Side-chain swaps in a minibinder against 8-oxo-dGTP diphosphatase

The target is 8-oxo-dGTP diphosphatase from Gammaproteobacteria: MIKVHECVSFLLVDDAQVLLEKRAKDKTCDPDIVAIPSGHIEVGESQKEALLREIQEELGVTPKSYHYLCSLYHPTTELQLLHYYVVSYWEGSISSFEAAEVFWCNLSEAHVDTLADKVALSEYHRLKGSPVLPSLMA

The starting design is a minibinder of 66 residues: MRRRRSRRYRKELKIFIELLKIIEERIEEMDEEDEEERHKLKQLYRNAKEMIKMLREEIEEERRRQ

Predicted structure:
Amino acid sequence: MIKVHECVSFLLVDDAQVLLEKRAKDKTCDPDIVAIPSGHIEVGESQKEALLREIQEELGVTPKSYHYLCSLYHPTTELQLLHYYVVSYWEGSISSFEAAEVFWCNLSEAHVDTLADKVALSEYHRLKGSPVLPSLMA
Amino acid sequence: MRRRRSRRYRKELKIFIELLKIIEERIEEMDEEDEEERHKLKQLYRNAKEMIKMLREEIEEERRRQ
């Protein structure tokens, strides 16, 4: 039996850009890499509850429009199951409270350091403008 | 450090192969009424297969550099 740690990952998108983070060097999982922001789902939390909590904790904003994208396994220091959400509208000004930095990157040129995040970006491109992601501009 | 990367990739490949089996078993066990969950599991399966392909490509690329 493989033990799996469930997480949420959040693609904040604005005008063909996605918010990425440089992970802090002291992180246990995936230190010092460029990644899509994410966080662990806590005991008793739903994915939605974890998503709202983690976005507030890491970025300081309140998501107002978000949609499930996909789920992907990510073997790192632990085996993670990442539930990716696309966040297209939020209230507040984005800050970086946990990552070394956050920055906007053009979706057409976004470079991420994990296979899971690469597949997630590919899934976003495949699905944008479809009924699965209806609130997003093409 | 090429040997460490190759061992890591092969270990990850084994994990994904086992995950495919787990996902297949989960789909077979599902109640037919849960169409949304079945769809998500099929997507998970498809994406695990893509990740296996990417890992095999990384292993082959590393081998060619030796």

All structures and binding outcomes here are computed predictions, not measurements.

The first step makes the binder swaps K40Y, L44K and M54L, and predicted binding is greatly reduced. In the starting binder's second helix, Lys40 rests against target Tyr68, Leu44 against target Ser71, Tyr73 and Leu81, and Met54 against target Leu115 and Val119. The variant cannot be placed reliably on the target. Burying a charge in the largely nonpolar site of Leu44 is a plausible cause, although no swap is tested alone.

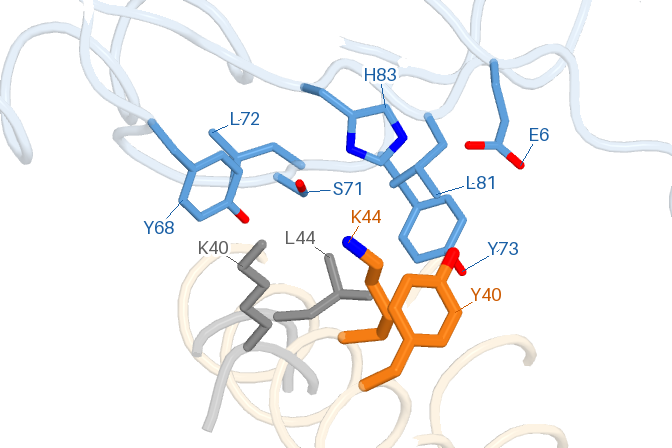
Binder swaps L44K and K40Y, with old side chains in gray and new ones in orange, near target Tyr68, Ser71, Tyr73 and Leu81 in blue. Dashes in these pictures mark polar contacts in a single prediction; the text goes by what most predictions agree on, which may be fewer bonds.

The pair I22F and M54Q is predicted to weaken binding severely. Binder Ile22, in the first helix, only grazes target Ile2, while binder Met54 covers a hydrophobic patch on a target helix. No dependable complex emerges, but glutamine may be a poor cover for that patch, or phenylalanine too bulky for its site.

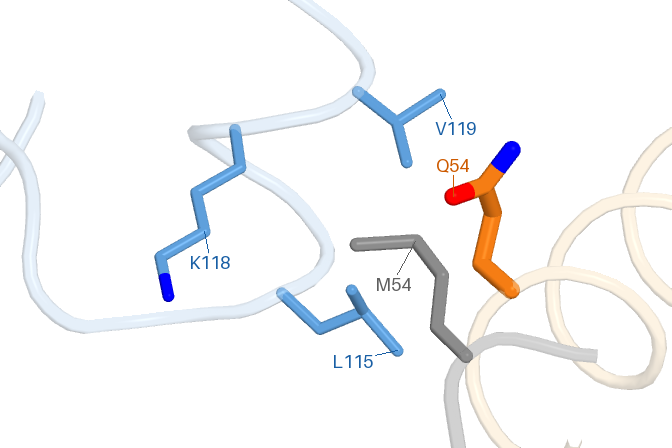
Binder swap M54Q beside target Leu115, Lys118 and Val119.

With E12K and L55I, the design underperforms in silico by a wide margin. Binder Glu12 originally lies against target Pro75, and binder Leu55 against target Leu115. The new arrangement is uncertain, and either the charge reversal or the β-branching of isoleucine, which suits helices less well, could be responsible.

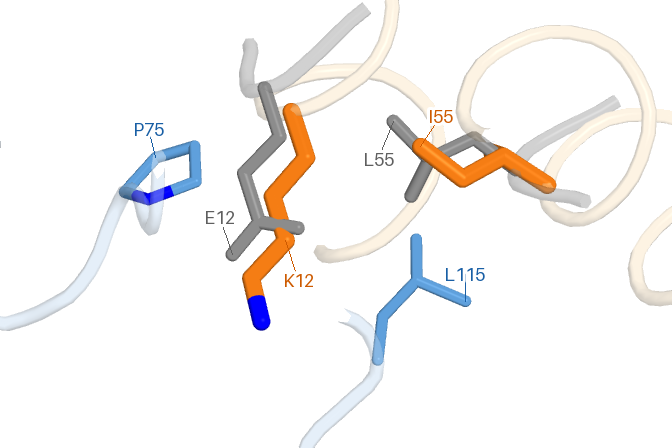
Binder swaps L55I and E12K with target Leu115 and Pro75.

Combining L44I with M54R is expected to reduce affinity. Both new side chains keep their predecessors' partners, and binder Asn47 gains a hydrogen bond to the backbone of target Ser71, though binder Lys40 leaves target Tyr68. These contacts do not clearly explain the loss. Arginine may simply be less suited than methionine to target Leu115 and Val119.

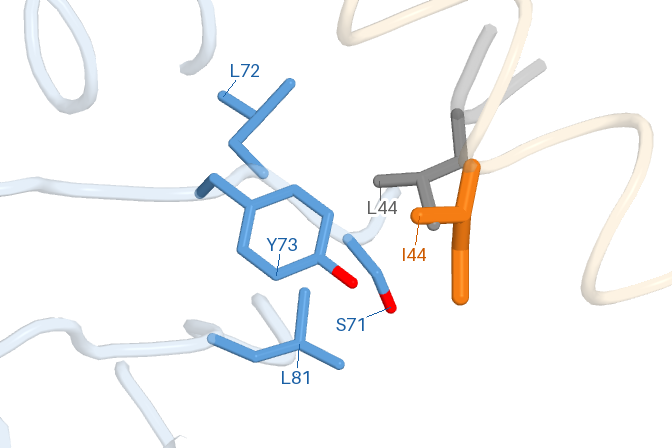
Binder swap L44I among target Ser71, Leu72, Tyr73 and Leu81.

The next step, K40L with L55Q, is predicted to be strongly deleterious. It alters the binder residues that meet target Tyr68 and Leu115, respectively, and leaves no trustworthy binding geometry. A polar amide at binder position 55 may forfeit the hydrophobic contact that leucine provides.

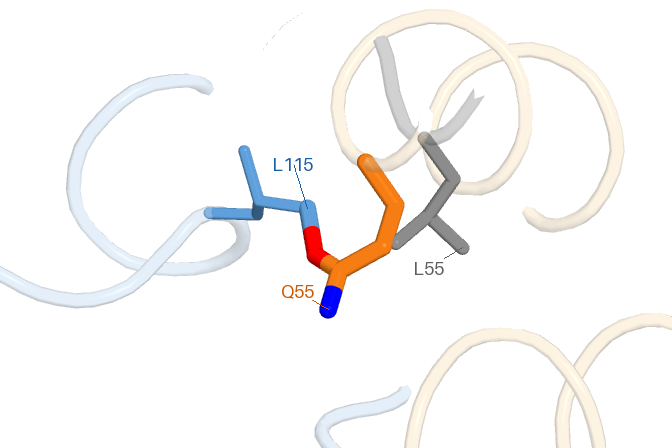
Binder swap L55Q next to target Leu115.

For K40M and L44S, predicted binding is sharply reduced, so the starting design remains the current lead. The variant's contacts cannot be assigned, but serine is probably too small and polar to replace binder Leu44 against target Tyr73 and Leu81.

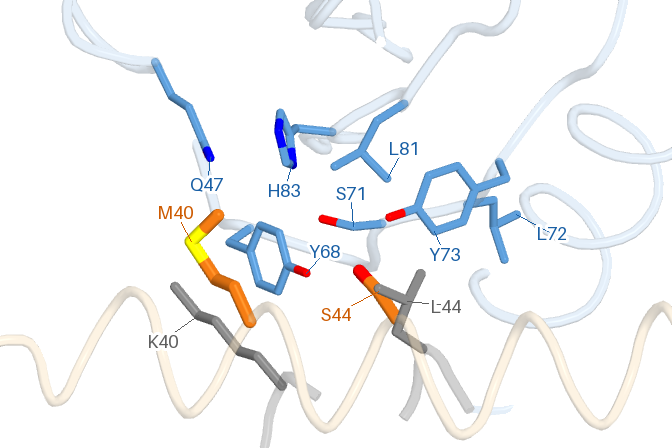
Binder swaps L44S and K40M near target Tyr68, Ser71, Tyr73 and Leu81.

The swaps N47G, A48N and E50M together are predicted to strengthen binding. Binder Glu50 has no steady partner, whereas Met50 lies against target Val119 and Glu123, plausibly adding nonpolar contact while removing a negative charge near an acidic residue. Binder Gly47 only brushes target Ser71 and Leu72, where Asn47 leaned on Leu72, and binder Asn48 lightly meets target Tyr73. Elsewhere, binder Gln43 gains target Tyr68 and binder Met51 gains target Leu72, while the first helix loses contacts with target Ile2 and Leu79. The credit cannot be divided, and all three swaps pass into the current lead.

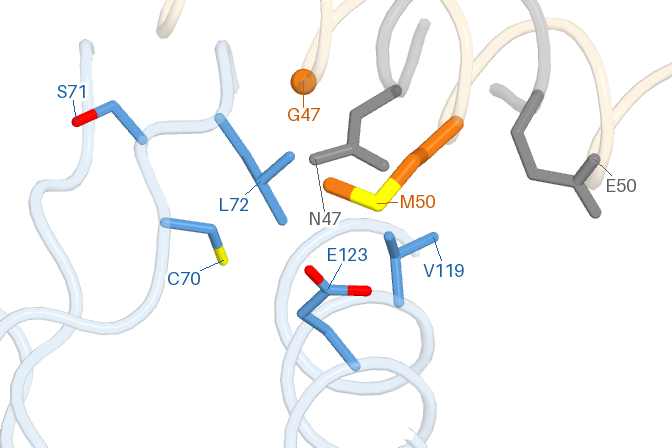
Binder swaps N47G and E50M with target Ser71, Leu72, Val119 and Glu123.

On this background, E12M, I15H and L19F are expected to reduce affinity greatly. Binder His15 lacks the contact that Ile15 makes with target Pro75, which binder Met12 now meets, and binder Phe19 keeps the contact of Leu19 with target Tyr73. Loss of the aliphatic side chain at position 15, or a poorer fit of the ring at 19, may account for the result.

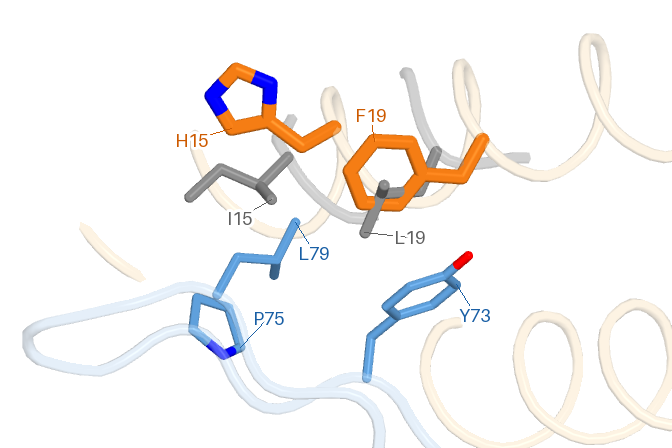
Binder swaps L19F and I15H near target Tyr73, Pro75 and Leu79.

A design carrying E12D, L19S and Q43H falls far below the current lead in silico. In the lead, binder Glu12 skims target Leu115, while binder Leu19 and Gln43 engage target Tyr73 and Tyr68, respectively. The variant has no reliable placement, perhaps because serine offers the Tyr73 ring little nonpolar surface.

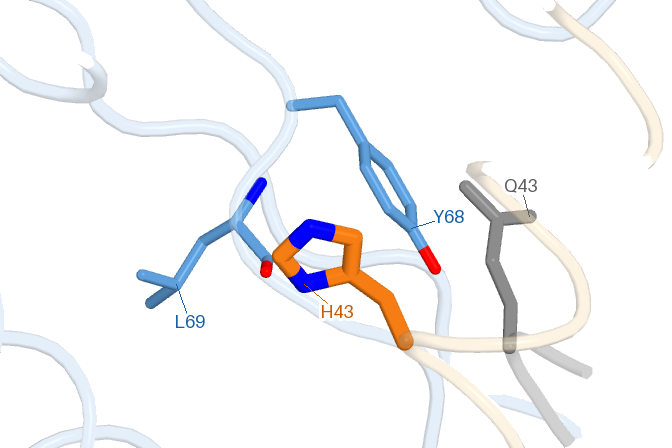
Binder swap Q43H beside target Tyr68 and Leu69.

Pairing L19M with Q43I is predicted to be highly deleterious. Binder Met19 still meets target Tyr73, and binder Ile43 retains target Tyr68 while adding target Cys70. The contacts therefore leave this outcome unexplained.

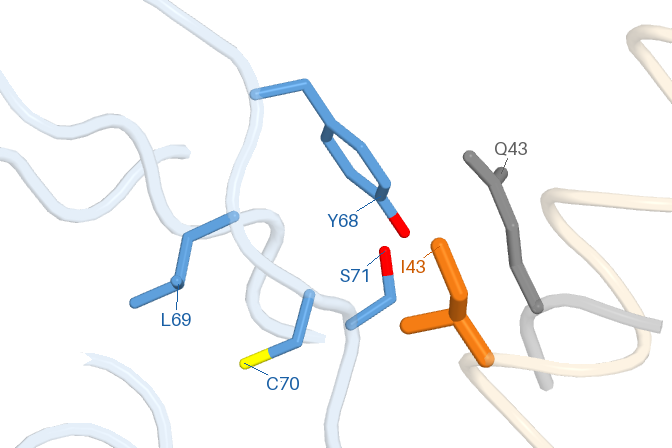
Binder swap Q43I alongside target Tyr68, Leu69, Cys70 and Ser71.

After L19Q, K40D and M51I, predicted binding is much reduced. Binder Lys40 has no steady partner in the current lead, but binder Met51 nestles among target Leu72, Leu115, Ala116 and Val119. Without a credible model of the complex, one can only suggest that branched isoleucine fits this site less well than flexible methionine, or that binder Gln19 is too polar for target Tyr73.

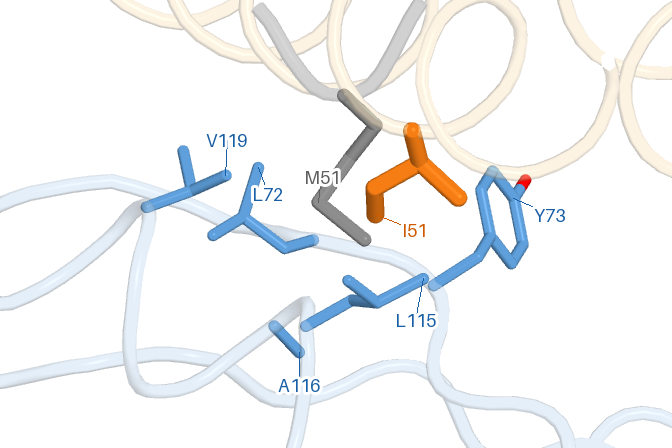
Binder swap M51I among target Leu72, Leu115, Ala116 and Val119.

The combination of I15L, Y45E and M54L is predicted to be roughly neutral and is not carried forward. Binder Leu15 preserves the contact with target Pro75, and binder position 45 has no steady partner before or after. Binder Leu54 gives up target Leu115 and only grazes target Val119, while other contacts along the second helix are both gained and lost. Its tolerance here suggests that M54L is not the main liability in the first step.

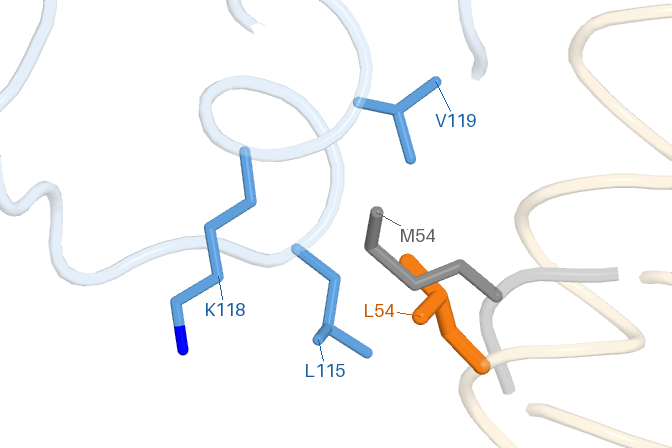
Binder swap M54L facing target Leu115, Lys118 and Val119.

Introducing I22Y, M50N and M51L is predicted to weaken binding drastically. Binder Ile22 has no persistent contact in the current lead, whereas the two binder methionines together span target Leu72, Leu115, Ala116, Val119 and Glu123. The binding mode becomes uncertain, possibly because the shorter replacements, one of them polar, cannot cover that surface.

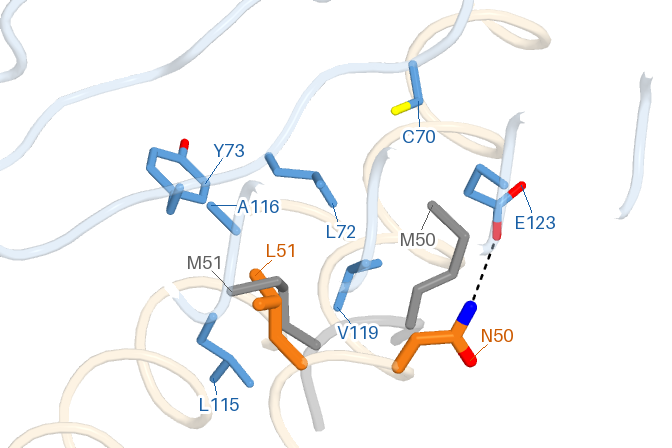
Binder swaps M51L and M50N with target Leu72, Leu115, Ala116, Val119 and Glu123.

The variant with E12N, I23A and L44M underperforms heavily in silico. Binder Asn12 meets target Pro75, Ala23 loses the light touch of Ile23 on target Tyr73, and position 44 trades target Leu81 for Ser71. The whole binder shifts, separating its Met50 from target Glu123 and its Met51 from target Leu72. Those losses may outweigh gains such as a hydrogen bond from binder Asn48 to the backbone of target Ser71.

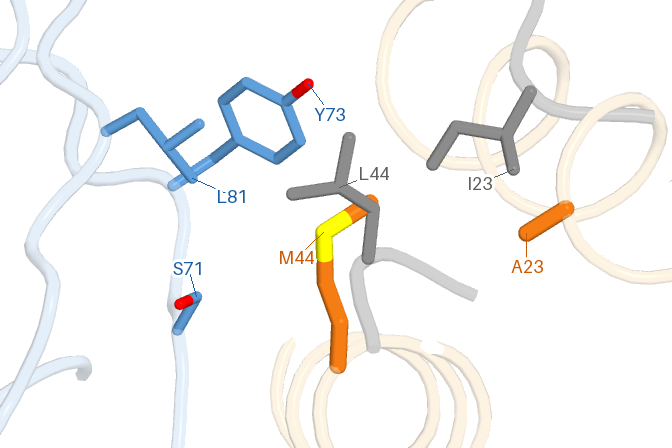
Binder swaps L44M and I23A near target Ser71, Tyr73 and Leu81.

Together, K40Y and Q43R are expected to enhance affinity. Where binder Lys40 lacks a partner, Tyr40 rests against target Ser71 and His83. Binder Arg43 keeps the contact of Gln43 with target Tyr68 and adds a hydrogen bond to the backbone of target Leu69, despite the like charge of target Arg126 nearby. Binder Leu44 also moves from target Leu81 to Ser71 and Tyr73. A broad ring and a long hydrogen-bond donor seem to suit these target strands, although neither is isolated, and both swaps join the current lead. The presence of K40Y here further points to L44K as the problem in the first step.

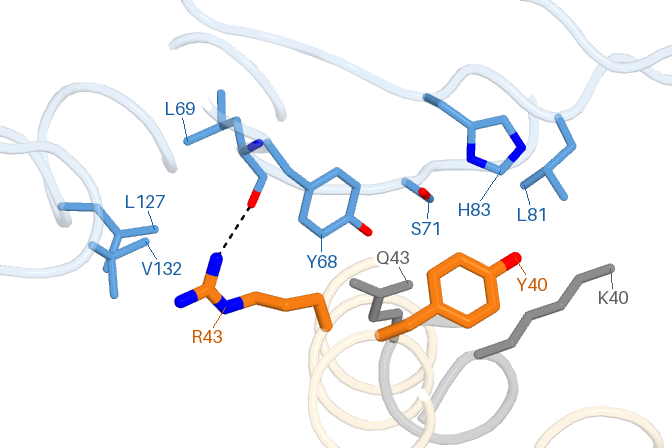
Binder swaps Q43R and K40Y with target Tyr68, Leu69, Ser71 and His83.

With I15L, L44K and L55K, predicted binding is greatly reduced, and the current lead is retained. Binder Leu44 had covered target Ser71 and Tyr73, and binder Leu55 target Leu115, but the variant finds no convincing position. Because I15L is tolerated in an earlier combination, the lysines at these largely nonpolar sites are the likelier cause.

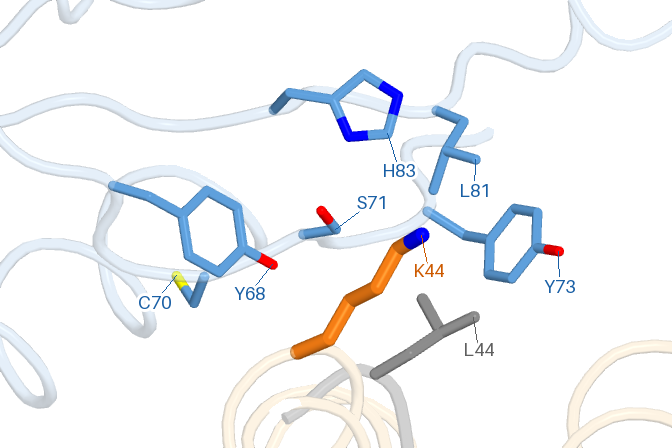
Binder swap L44K near target Ser71, Tyr73, Leu81 and His83.

The best design overall carries K40Y, Q43R, N47G, A48N and E50M, has a confidently modelled interface, and far outperforms the start in silico: MRRRRSRRYRKELKIFIELLKIIEERIEEMDEEDEEERHYLKRLYRGNKMMIKMLREEIEEERRRQ

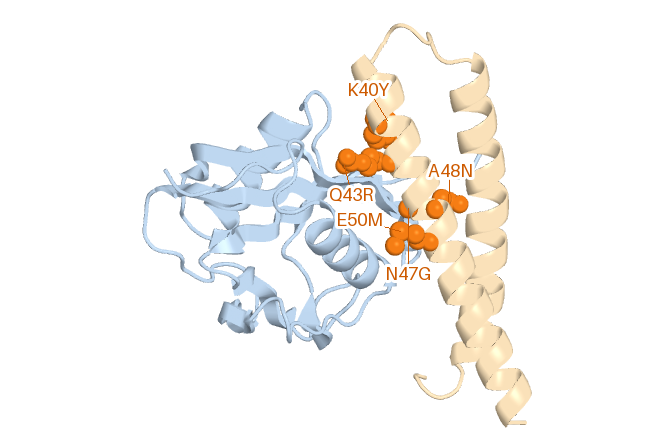
The final complex, with the target in pale blue, the binder in pale orange and the side chains that differ from the start as orange spheres.

The predictions favor a binder whose second helix bridges the target's strands and its neighbouring helical surface. Against the strands, they favor an aromatic ring at binder position 40, a long donor at 43 that reaches the backbone of target Leu69, and leucine at 44. Against target Leu115, Ala116, Val119 and Glu123, they favor methionines at binder positions 50 and 51 and leucine at 55, with binder Arg46 forming a salt bridge to target Glu123. From the binder's first helix, Glu12, Phe16 and Leu19 cover target Tyr73 and Pro75.

The cautions are tentative, since every swap comes in combination. All variants that replace binder Glu12, Leu19, Leu44, Met51 or Leu55 are predicted to bind more weakly, even when the replacement is conservative. Above all, the predictions favor keeping charged or polar side chains away from binder positions 19, 44, 50 and 55.